# Designing a minibinder for a MoaD/ThiS family protein

The target is a MoaD/ThiS family protein from Natrarchaeobius.

Target sequence: MTVEIRVFGPFRDVVGRKHVTWPVTRGMTVDDLLTELVERHPAVEHYLYDDDELVHRIAITKNKAHIGQLEGVDTVIEDGDTIRIAPPVSGGGSADYQPTEFGR

Starting binder sequence: SEKEVEIVEKAAKEGKMTPKHEALLAKLLRKVLRRALRKTRGVKDPDEKRAIAKEVAREIFKYRGIVEQLGTLPAPSPPIEIVARRLRRLGLIQ

Predicted starting complex, target first:
Amino acid sequence: MTVEIRVFGPFRDVVGRKHVTWPVTRGMTVDDLLTELVERHPAVEHYLYDDDELVHRIAITKNKAHIGQLEGVDTVIEDGDTIRIAPPVSGGGSADYQPTEFGR
Amino acid sequence: SEKEVEIVEKAAKEGKMTPKHEALLAKLLRKVLRRALRKTRGVKDPDEKRAIAKEVAREIFKYRGIVEQLGTLPAPSPPIEIVARRLRRLGLIQ
């Protein structure tokens, strides 16, 4: 089972590429995936977490849906999913997201 | 969170772990893993690594022993097995 991880901004700089095919096991959640990403690329932790809590404004989507509309970091990952991870976006209300290259 | 820790520890002490409790425990163990990775970078001594990981676990869990018991679980659920295997592979637990 595999997923595609697409990383943006400083995440792309740390990972060294836009897209990474990532092996997954049945029952893995987004939180599991983020933890594996930190294990492989330690500098990612600086951008994902503040005092071991996920930075609230990190944009994470499973396919076309923001995980906040799903089960948050407890969202189960499925074979063939595309997971997008983007840095915080300055902007208006909590529902607003200003796409640049993010979310494509 | 401190409430999430309390919920899991109470369920574990009472022997009433549901799948939701196990998922929450795995989530908390992933926090231990991430913090321990940060604090053990450059540490070569396996005993020192494990000591640091134990201190990280005590910072997150109020009741000692829950992390130390991971290696003795006869058939851990998949979420817990995944994180426990990673902790063990990285030298953070036995």

All structures and changes in binding described here are computed from predicted interfaces, and none is measured.

## Helix 2 and the start of helix 5

K31→N + R34→Y, both in the binder's helix 2, is predicted to impair binding relative to the starting design, which serves as the first reference. There, K31 forms a salt bridge with target E53, while R34 pairs with target D31, hydrogen-bonds to T35 and rests against Y49. The variant cannot be placed reliably on the target. Asparagine and tyrosine can form hydrogen bonds, but neither supplies a positive charge for these carboxylates.

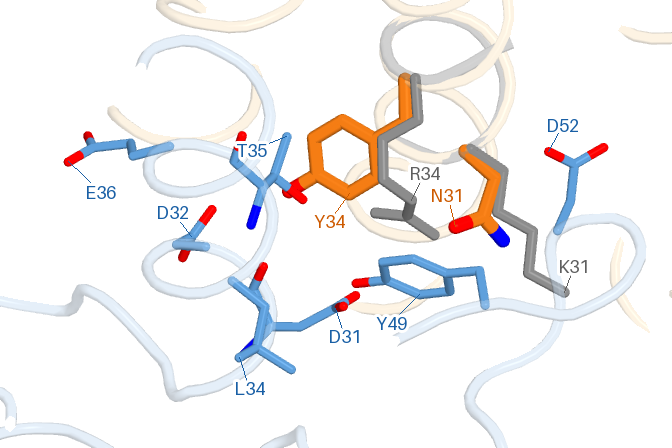
R34→Y and K31→N overlaid on the reference pose near target D31, T35, Y49 and D52, with old side chains gray, new ones orange and target residues blue. Each close-up shows one of several predicted models, with close polar atoms joined by dashes; the discussion ignores those that don't recur across predictions.

K31→M + R34→Q + R89→L also gives a poorer predicted binder. It neutralizes the same two positions and removes the salt bridge from R89, in helix 5, to target E39. No binding mode emerges clearly. Methionine and glutamine retain much of the original length, which suggests that reach without charge is insufficient, although the third edit may contribute.

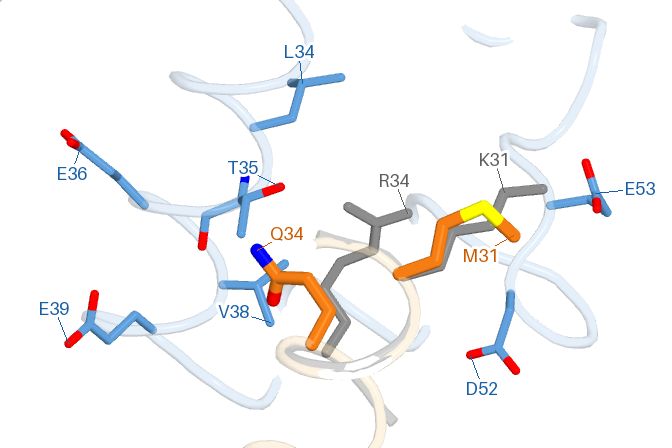
R34→Q and K31→M overlaid on the reference pose near target T35, D52 and E53.

E81→P + I82→S + V83→I, at the start of helix 5, is predicted to improve binding and becomes the reference. Positions 81 and 83 make no lasting contact before or after, while position 82 goes from grazing target T25 to grazing T29 and D32. The larger change is a shift of the whole binder. R30 leaves target D32 for V73 and D74, K31 gains contact with target D51, and binder L33 leaves target T35. Proline and serine both suit the beginning of a helix and may favor this placement, but the direct contacts do not single out an edit.

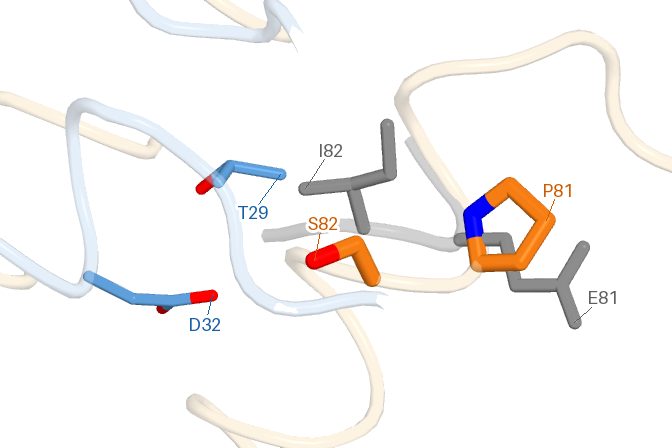
I82→S and E81→P near target T29 and D32, with the old binder overlaid on the new pose.

## The basic face of helix 2 and the approach to helix 5

By the score, R30→E + K31→L + R35→K is far inferior to the new reference. All three original residues form salt bridges to target loops: R30 with D74, K31 with D51 and E53, and R35 with D51 and D52. The variant's position is uncertain. Glutamate would probably be repelled by D74, and leucine offers no charge, so the conservative R35→K cannot be judged separately.

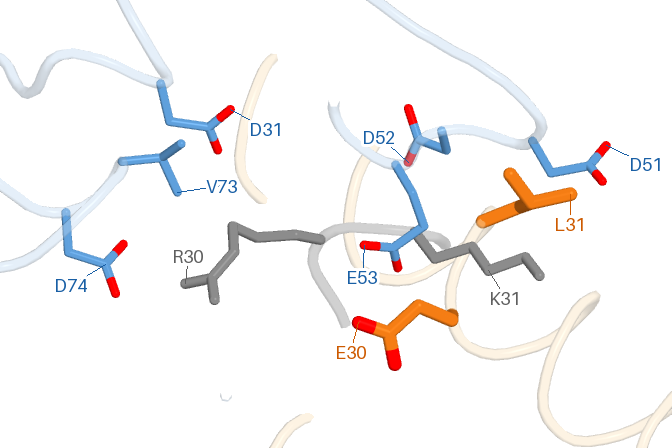
K31→L and R30→E near target D31, D51, D52, E53 and D74.

K31→D + R34→L is predicted to be strongly deleterious and yields no dependable complex. Aspartate puts a negative charge where lysine sits between target D51 and E53. Leucine could supply some of the packing that R34 makes with target Y49 and D52, but its side chain cannot reproduce the hydrogen bonds to T35 and Y49.

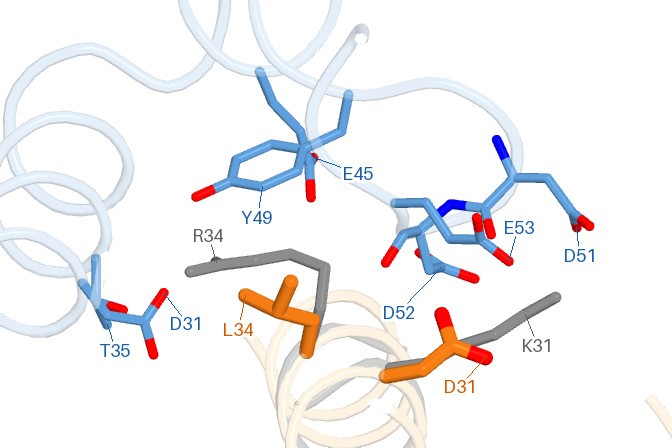
R34→L and K31→D overlaid on the reference pose near target T35, Y49, D51, D52 and E53.

A much poorer predicted binder also results from K31→R + R34→D, again without a well-defined placement. Position 31 stays positive and could in principle keep its salt bridges. The likelier problem is position 34, where a short acid replaces a long hydrogen-bond donor close to target D31 and D52, though the two edits are not separated.

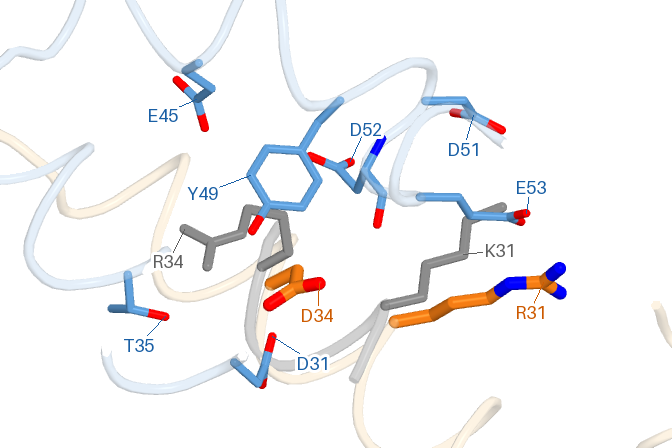
R34→D and K31→R overlaid on the reference pose near target D31, T35, Y49, D51 and D52.

R35→W + L37→F + R41→M is predicted to impair binding severely. In the reference, R35 pairs with target D51 and D52, L37 only brushes target T35, and R41, in the loop after helix 2, pairs with target E45. The model finds no convincing arrangement for the variant. Added hydrophobic bulk appears to be a poor exchange for ion pairs on so acidic a surface.

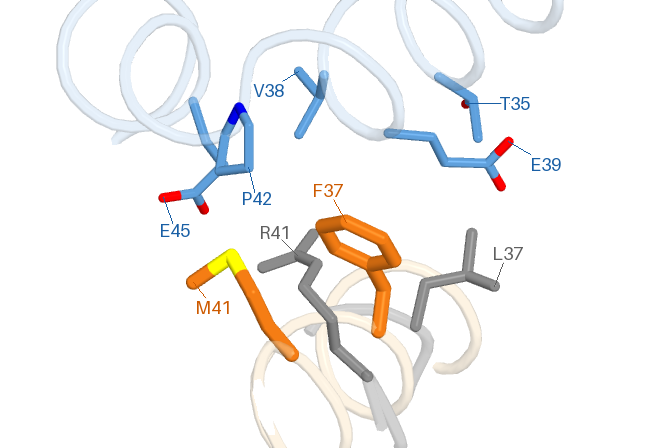
L37→F and R41→M near target T35, E39, P42 and E45.

I80→G + R89→E is predicted to improve binding greatly, and both edits pass into the reference. I80, in the loop before helix 5, has no persistent contact, whereas G80 lies lightly against target G27, T29 and D32. Position 89, disengaged from the target by this stage, remains so as glutamate. Binder P81 now rests on target G27 and M28, and S82 gains a backbone hydrogen bond to target D32. In exchange, R35 loses its salt bridges and binder P79 leaves target D74. Glycine's small size and flexibility may let the end of helix 5 settle closer, but R89→E could share the credit.

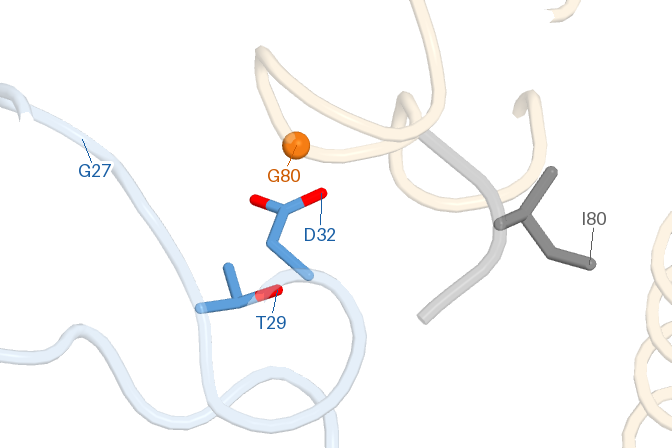
I80→G near target G27, T29 and D32, with the old binder overlaid on the new pose.

## The tip of helix 5 and the charges of helix 2

R34→F + I83→G is far inferior by the score. Reference I83 now lies against target D31, D32 and T35 and makes a backbone hydrogen bond to D32. Glycine removes the packing side chain and may loosen the helix. Phenylalanine might stack on target Y49, but lacks the groups R34 uses to bind D31 and hydrogen-bond to T35 and Y49. With both neighbors of target T35 altered, the binding mode is unresolved.

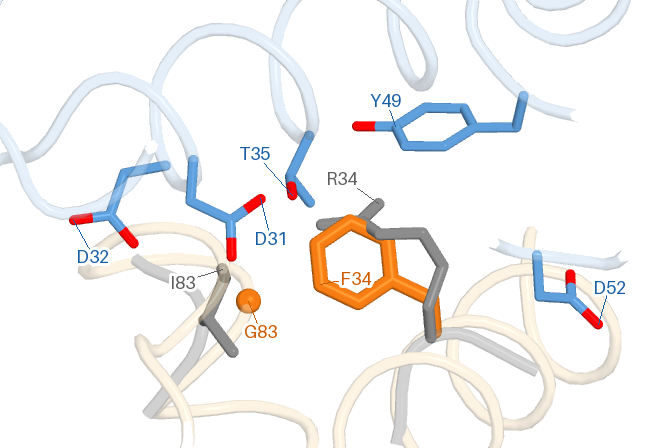
R34→F and I83→G overlaid on the reference pose near target D31, D32, T35 and Y49.

Predicted binding is greatly impaired by R30→K + S82→K, even though this variant adds positive charge. R30 pairs with both target D31 and D74, while S82 sits against target D32 and hydrogen-bonds to it and to E36. The variant has no trustworthy pose. Lysine may be too large for the serine's place, or less able than arginine's broad guanidinium group to span two carboxylates.

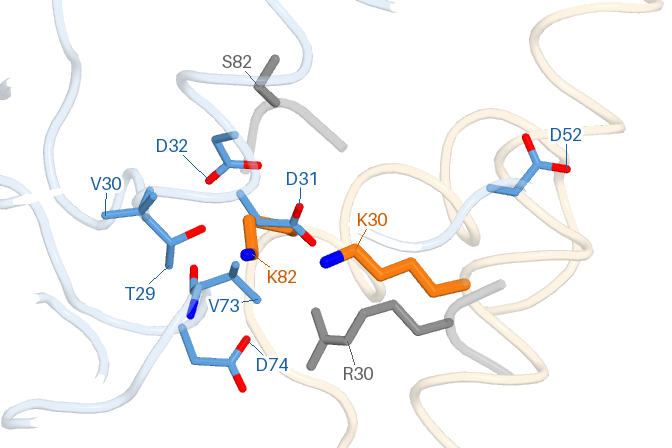
S82→K and R30→K overlaid on the reference pose near target D31, D32 and D74.

R30→D + R38→H + S82→H is a much poorer predicted binder, with an undetermined placement. Aspartate would face the two target acids that R30 binds. Histidine, shorter than arginine and mostly neutral, is unlikely to preserve the contact of R38 with target E45 or its salt bridge to D52. At position 82, the ring may crowd the close approach to target D32.

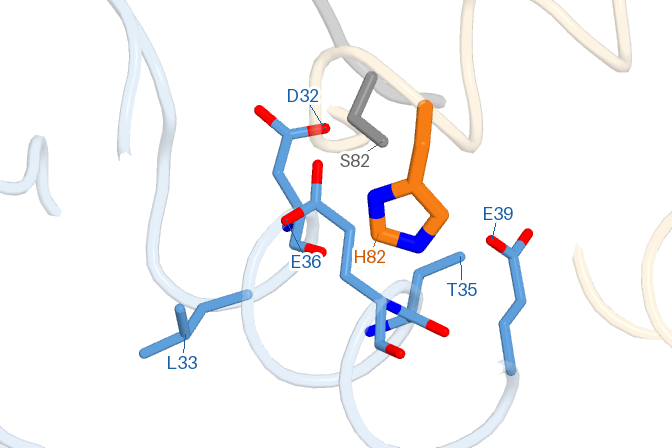
S82→H overlaid on the reference pose near target D32, T35 and E36.

The combination K27→R + R30→Y + I83→Y is predicted to be highly deleterious. K27, in helix 2, pairs with target E53, a role arginine could plausibly fill. However, Y30 gives up the charge facing target D31 and D74, and Y83 brings a large ring to the place where isoleucine fits against target D31, D32 and T35. No reliable complex is available to distinguish these effects.

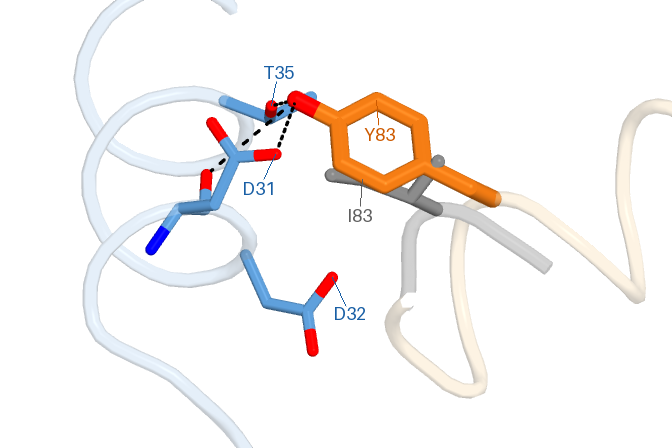
I83→Y near target D31, D32 and T35.

K31→N + R38→M + I83→S is predicted to weaken binding sharply, leaving the binder's orientation in doubt. The first two edits remove the charges that engage target D51, D52 and E53. Serine could retain the backbone hydrogen bond of I83 to target D32, but offers far less surface for packing.

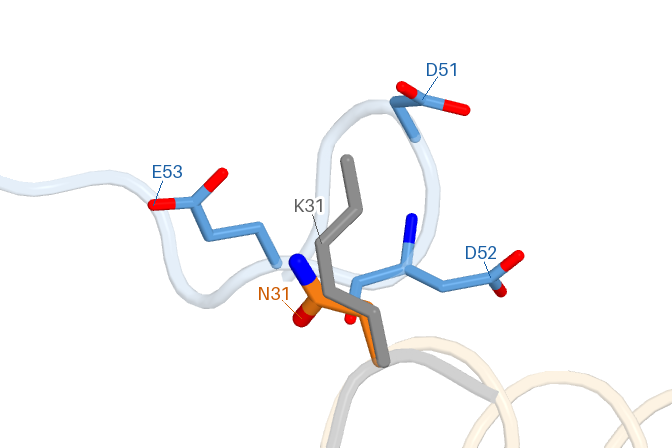
K31→N overlaid on the reference pose near target D51, D52 and E53.

## Along helix 2 and the binder's loops

The score places K27→L + R30→F + K31→N far below the reference. These neighbors on helix 2 form salt bridges with target D31, D51, E53 and D74, and every replacement is neutral. The variant does not settle into a credible pose, consistent with a need for positive charge along this stretch.

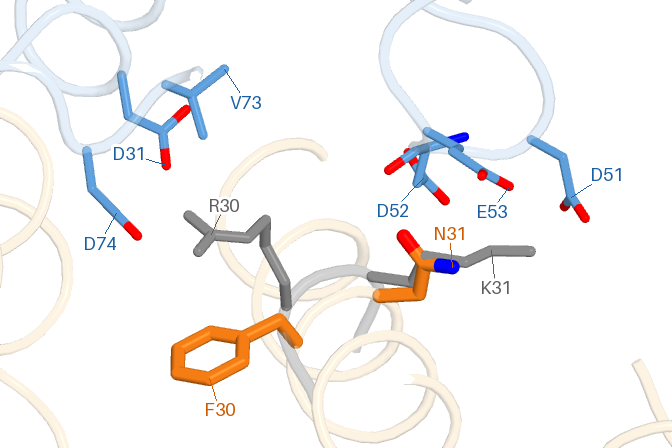
K31→N and R30→F overlaid on the reference pose near target D31, D51, E53 and D74.

K20→E + L33→A is predicted to be beneficial and is kept as the reference. Neither helix 2 position makes a sustained target contact, before or after. Elsewhere, R35 recovers its salt bridges to target D51 and D52, while S82 stops packing against target E36 but keeps the hydrogen bond. A small adjustment of helix 2 is possible, but the contacts do not show how either edit produces the gain.

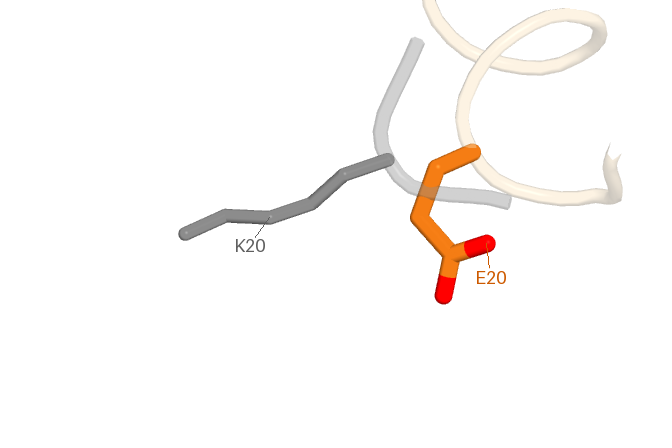
K20→E, with no target residue close enough to be drawn.

R34→S + R41→Y + S82→D is predicted to impair binding heavily, and its placement is unclear. Serine is probably too short for the network that R34 makes with target D31, T35, Y49 and D52. Tyrosine cannot replace the salt bridge from R41 to target E45. Aspartate at 82 is small, but brings a negative charge next to target D32 and E36.

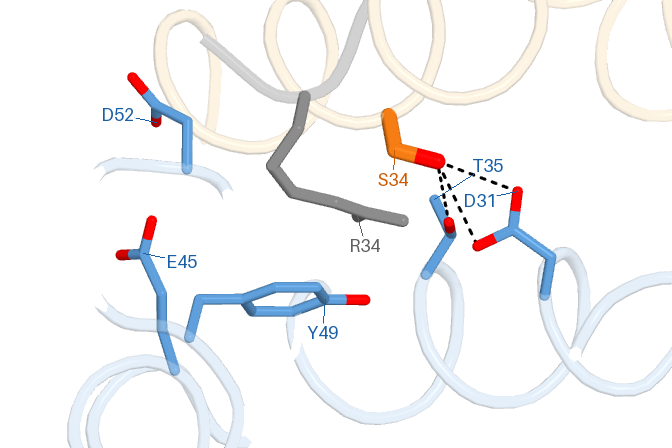
R34→S near target D31, T35, Y49 and D52.

K31→N + R41→Q makes a far poorer predicted binder. Both replacements are polar but uncharged, forfeiting salt bridges to target D51 and E53 in one region and E45 in another. The lack of a dependable pose suggests that hydrogen-bonding capacity alone is not enough at one or both positions.

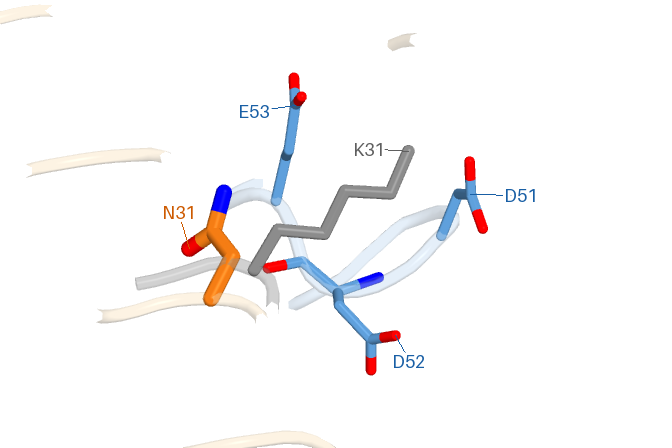
K31→N near target D51, D52 and E53.

R41→K + G80→Y is predicted to be strongly deleterious and has no clear binding mode. Lysine keeps the charge facing target E45, albeit with different reach and geometry. Tyrosine adds bulk and restricts the backbone where G80 skims target T29 and D32. Obstruction of that loop is a plausible cause, but an effect of R41→K cannot be excluded.

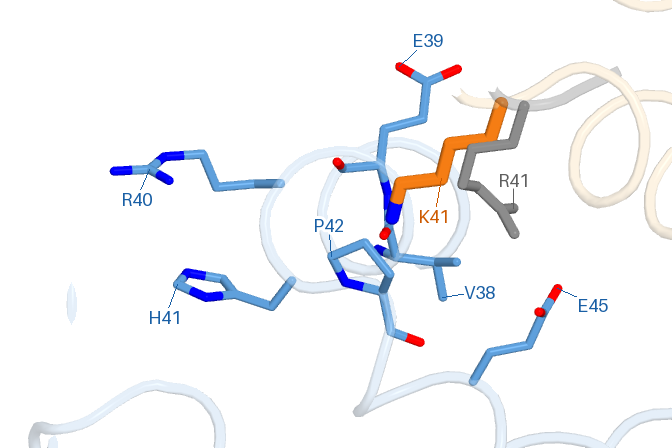
R41→K overlaid on the reference pose near target E39, P42 and E45.

## The interface as a whole

The best design carries K20→E + L33→A + I80→G + E81→P + I82→S + V83→I + R89→E. It is a far better predicted binder than the starting design, and its interface is modelled with confidence.

Final binder sequence: SEKEVEIVEKAAKEGKMTPEHEALLAKLLRKVARRALRKTRGVKDPDEKRAIAKEVAREIFKYRGIVEQLGTLPAPSPPGPSIARRLRELGLIQ

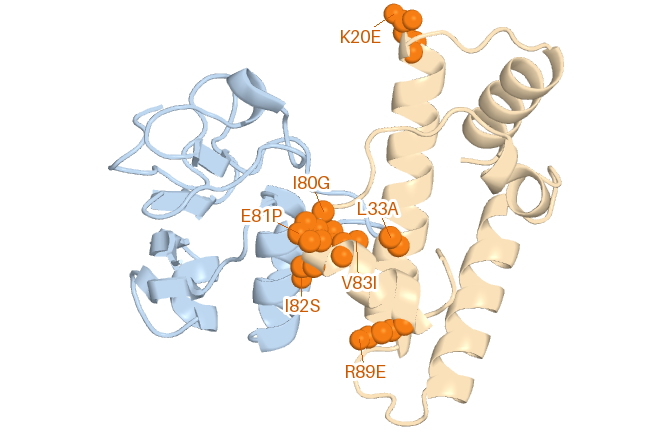
The final complex, with the target pale blue, the binder pale orange and side chains that differ from the start shown as orange spheres.

The predictions favor long, positively charged side chains along helix 2 and the following loop, facing the target's acids. Binder K27 pairs with target E53, R30 with D74, K31 with D51 and E53, R35 with D51 and D52, R38 with D52, and R41 with E45. R34 combines a salt bridge to target D31 with hydrogen bonds to T35 and Y49, and every variant replacing it scores lower. In helix 5, R86, which no variant alters, pairs with target E39.

The predictions also favor a compact entry into helix 5. Glycine occupies position 80, P81 rests on target G27 and M28, and a small, uncharged S82 hydrogen-bonds to target D32 and E36. A medium-sized hydrophobic I83 packs against target D31, D32 and T35.

The modelled outcomes argue against neutralizing or reversing the contacting charges, enlarging positions 80 and 82, or making position 83 much smaller or larger. Positive charge seems useful where it meets a target acid, since improved variants carry glutamate at the noncontacting positions 20 and 89. Because every variant combines edits, these preferences are better supported as a pattern than residue by residue.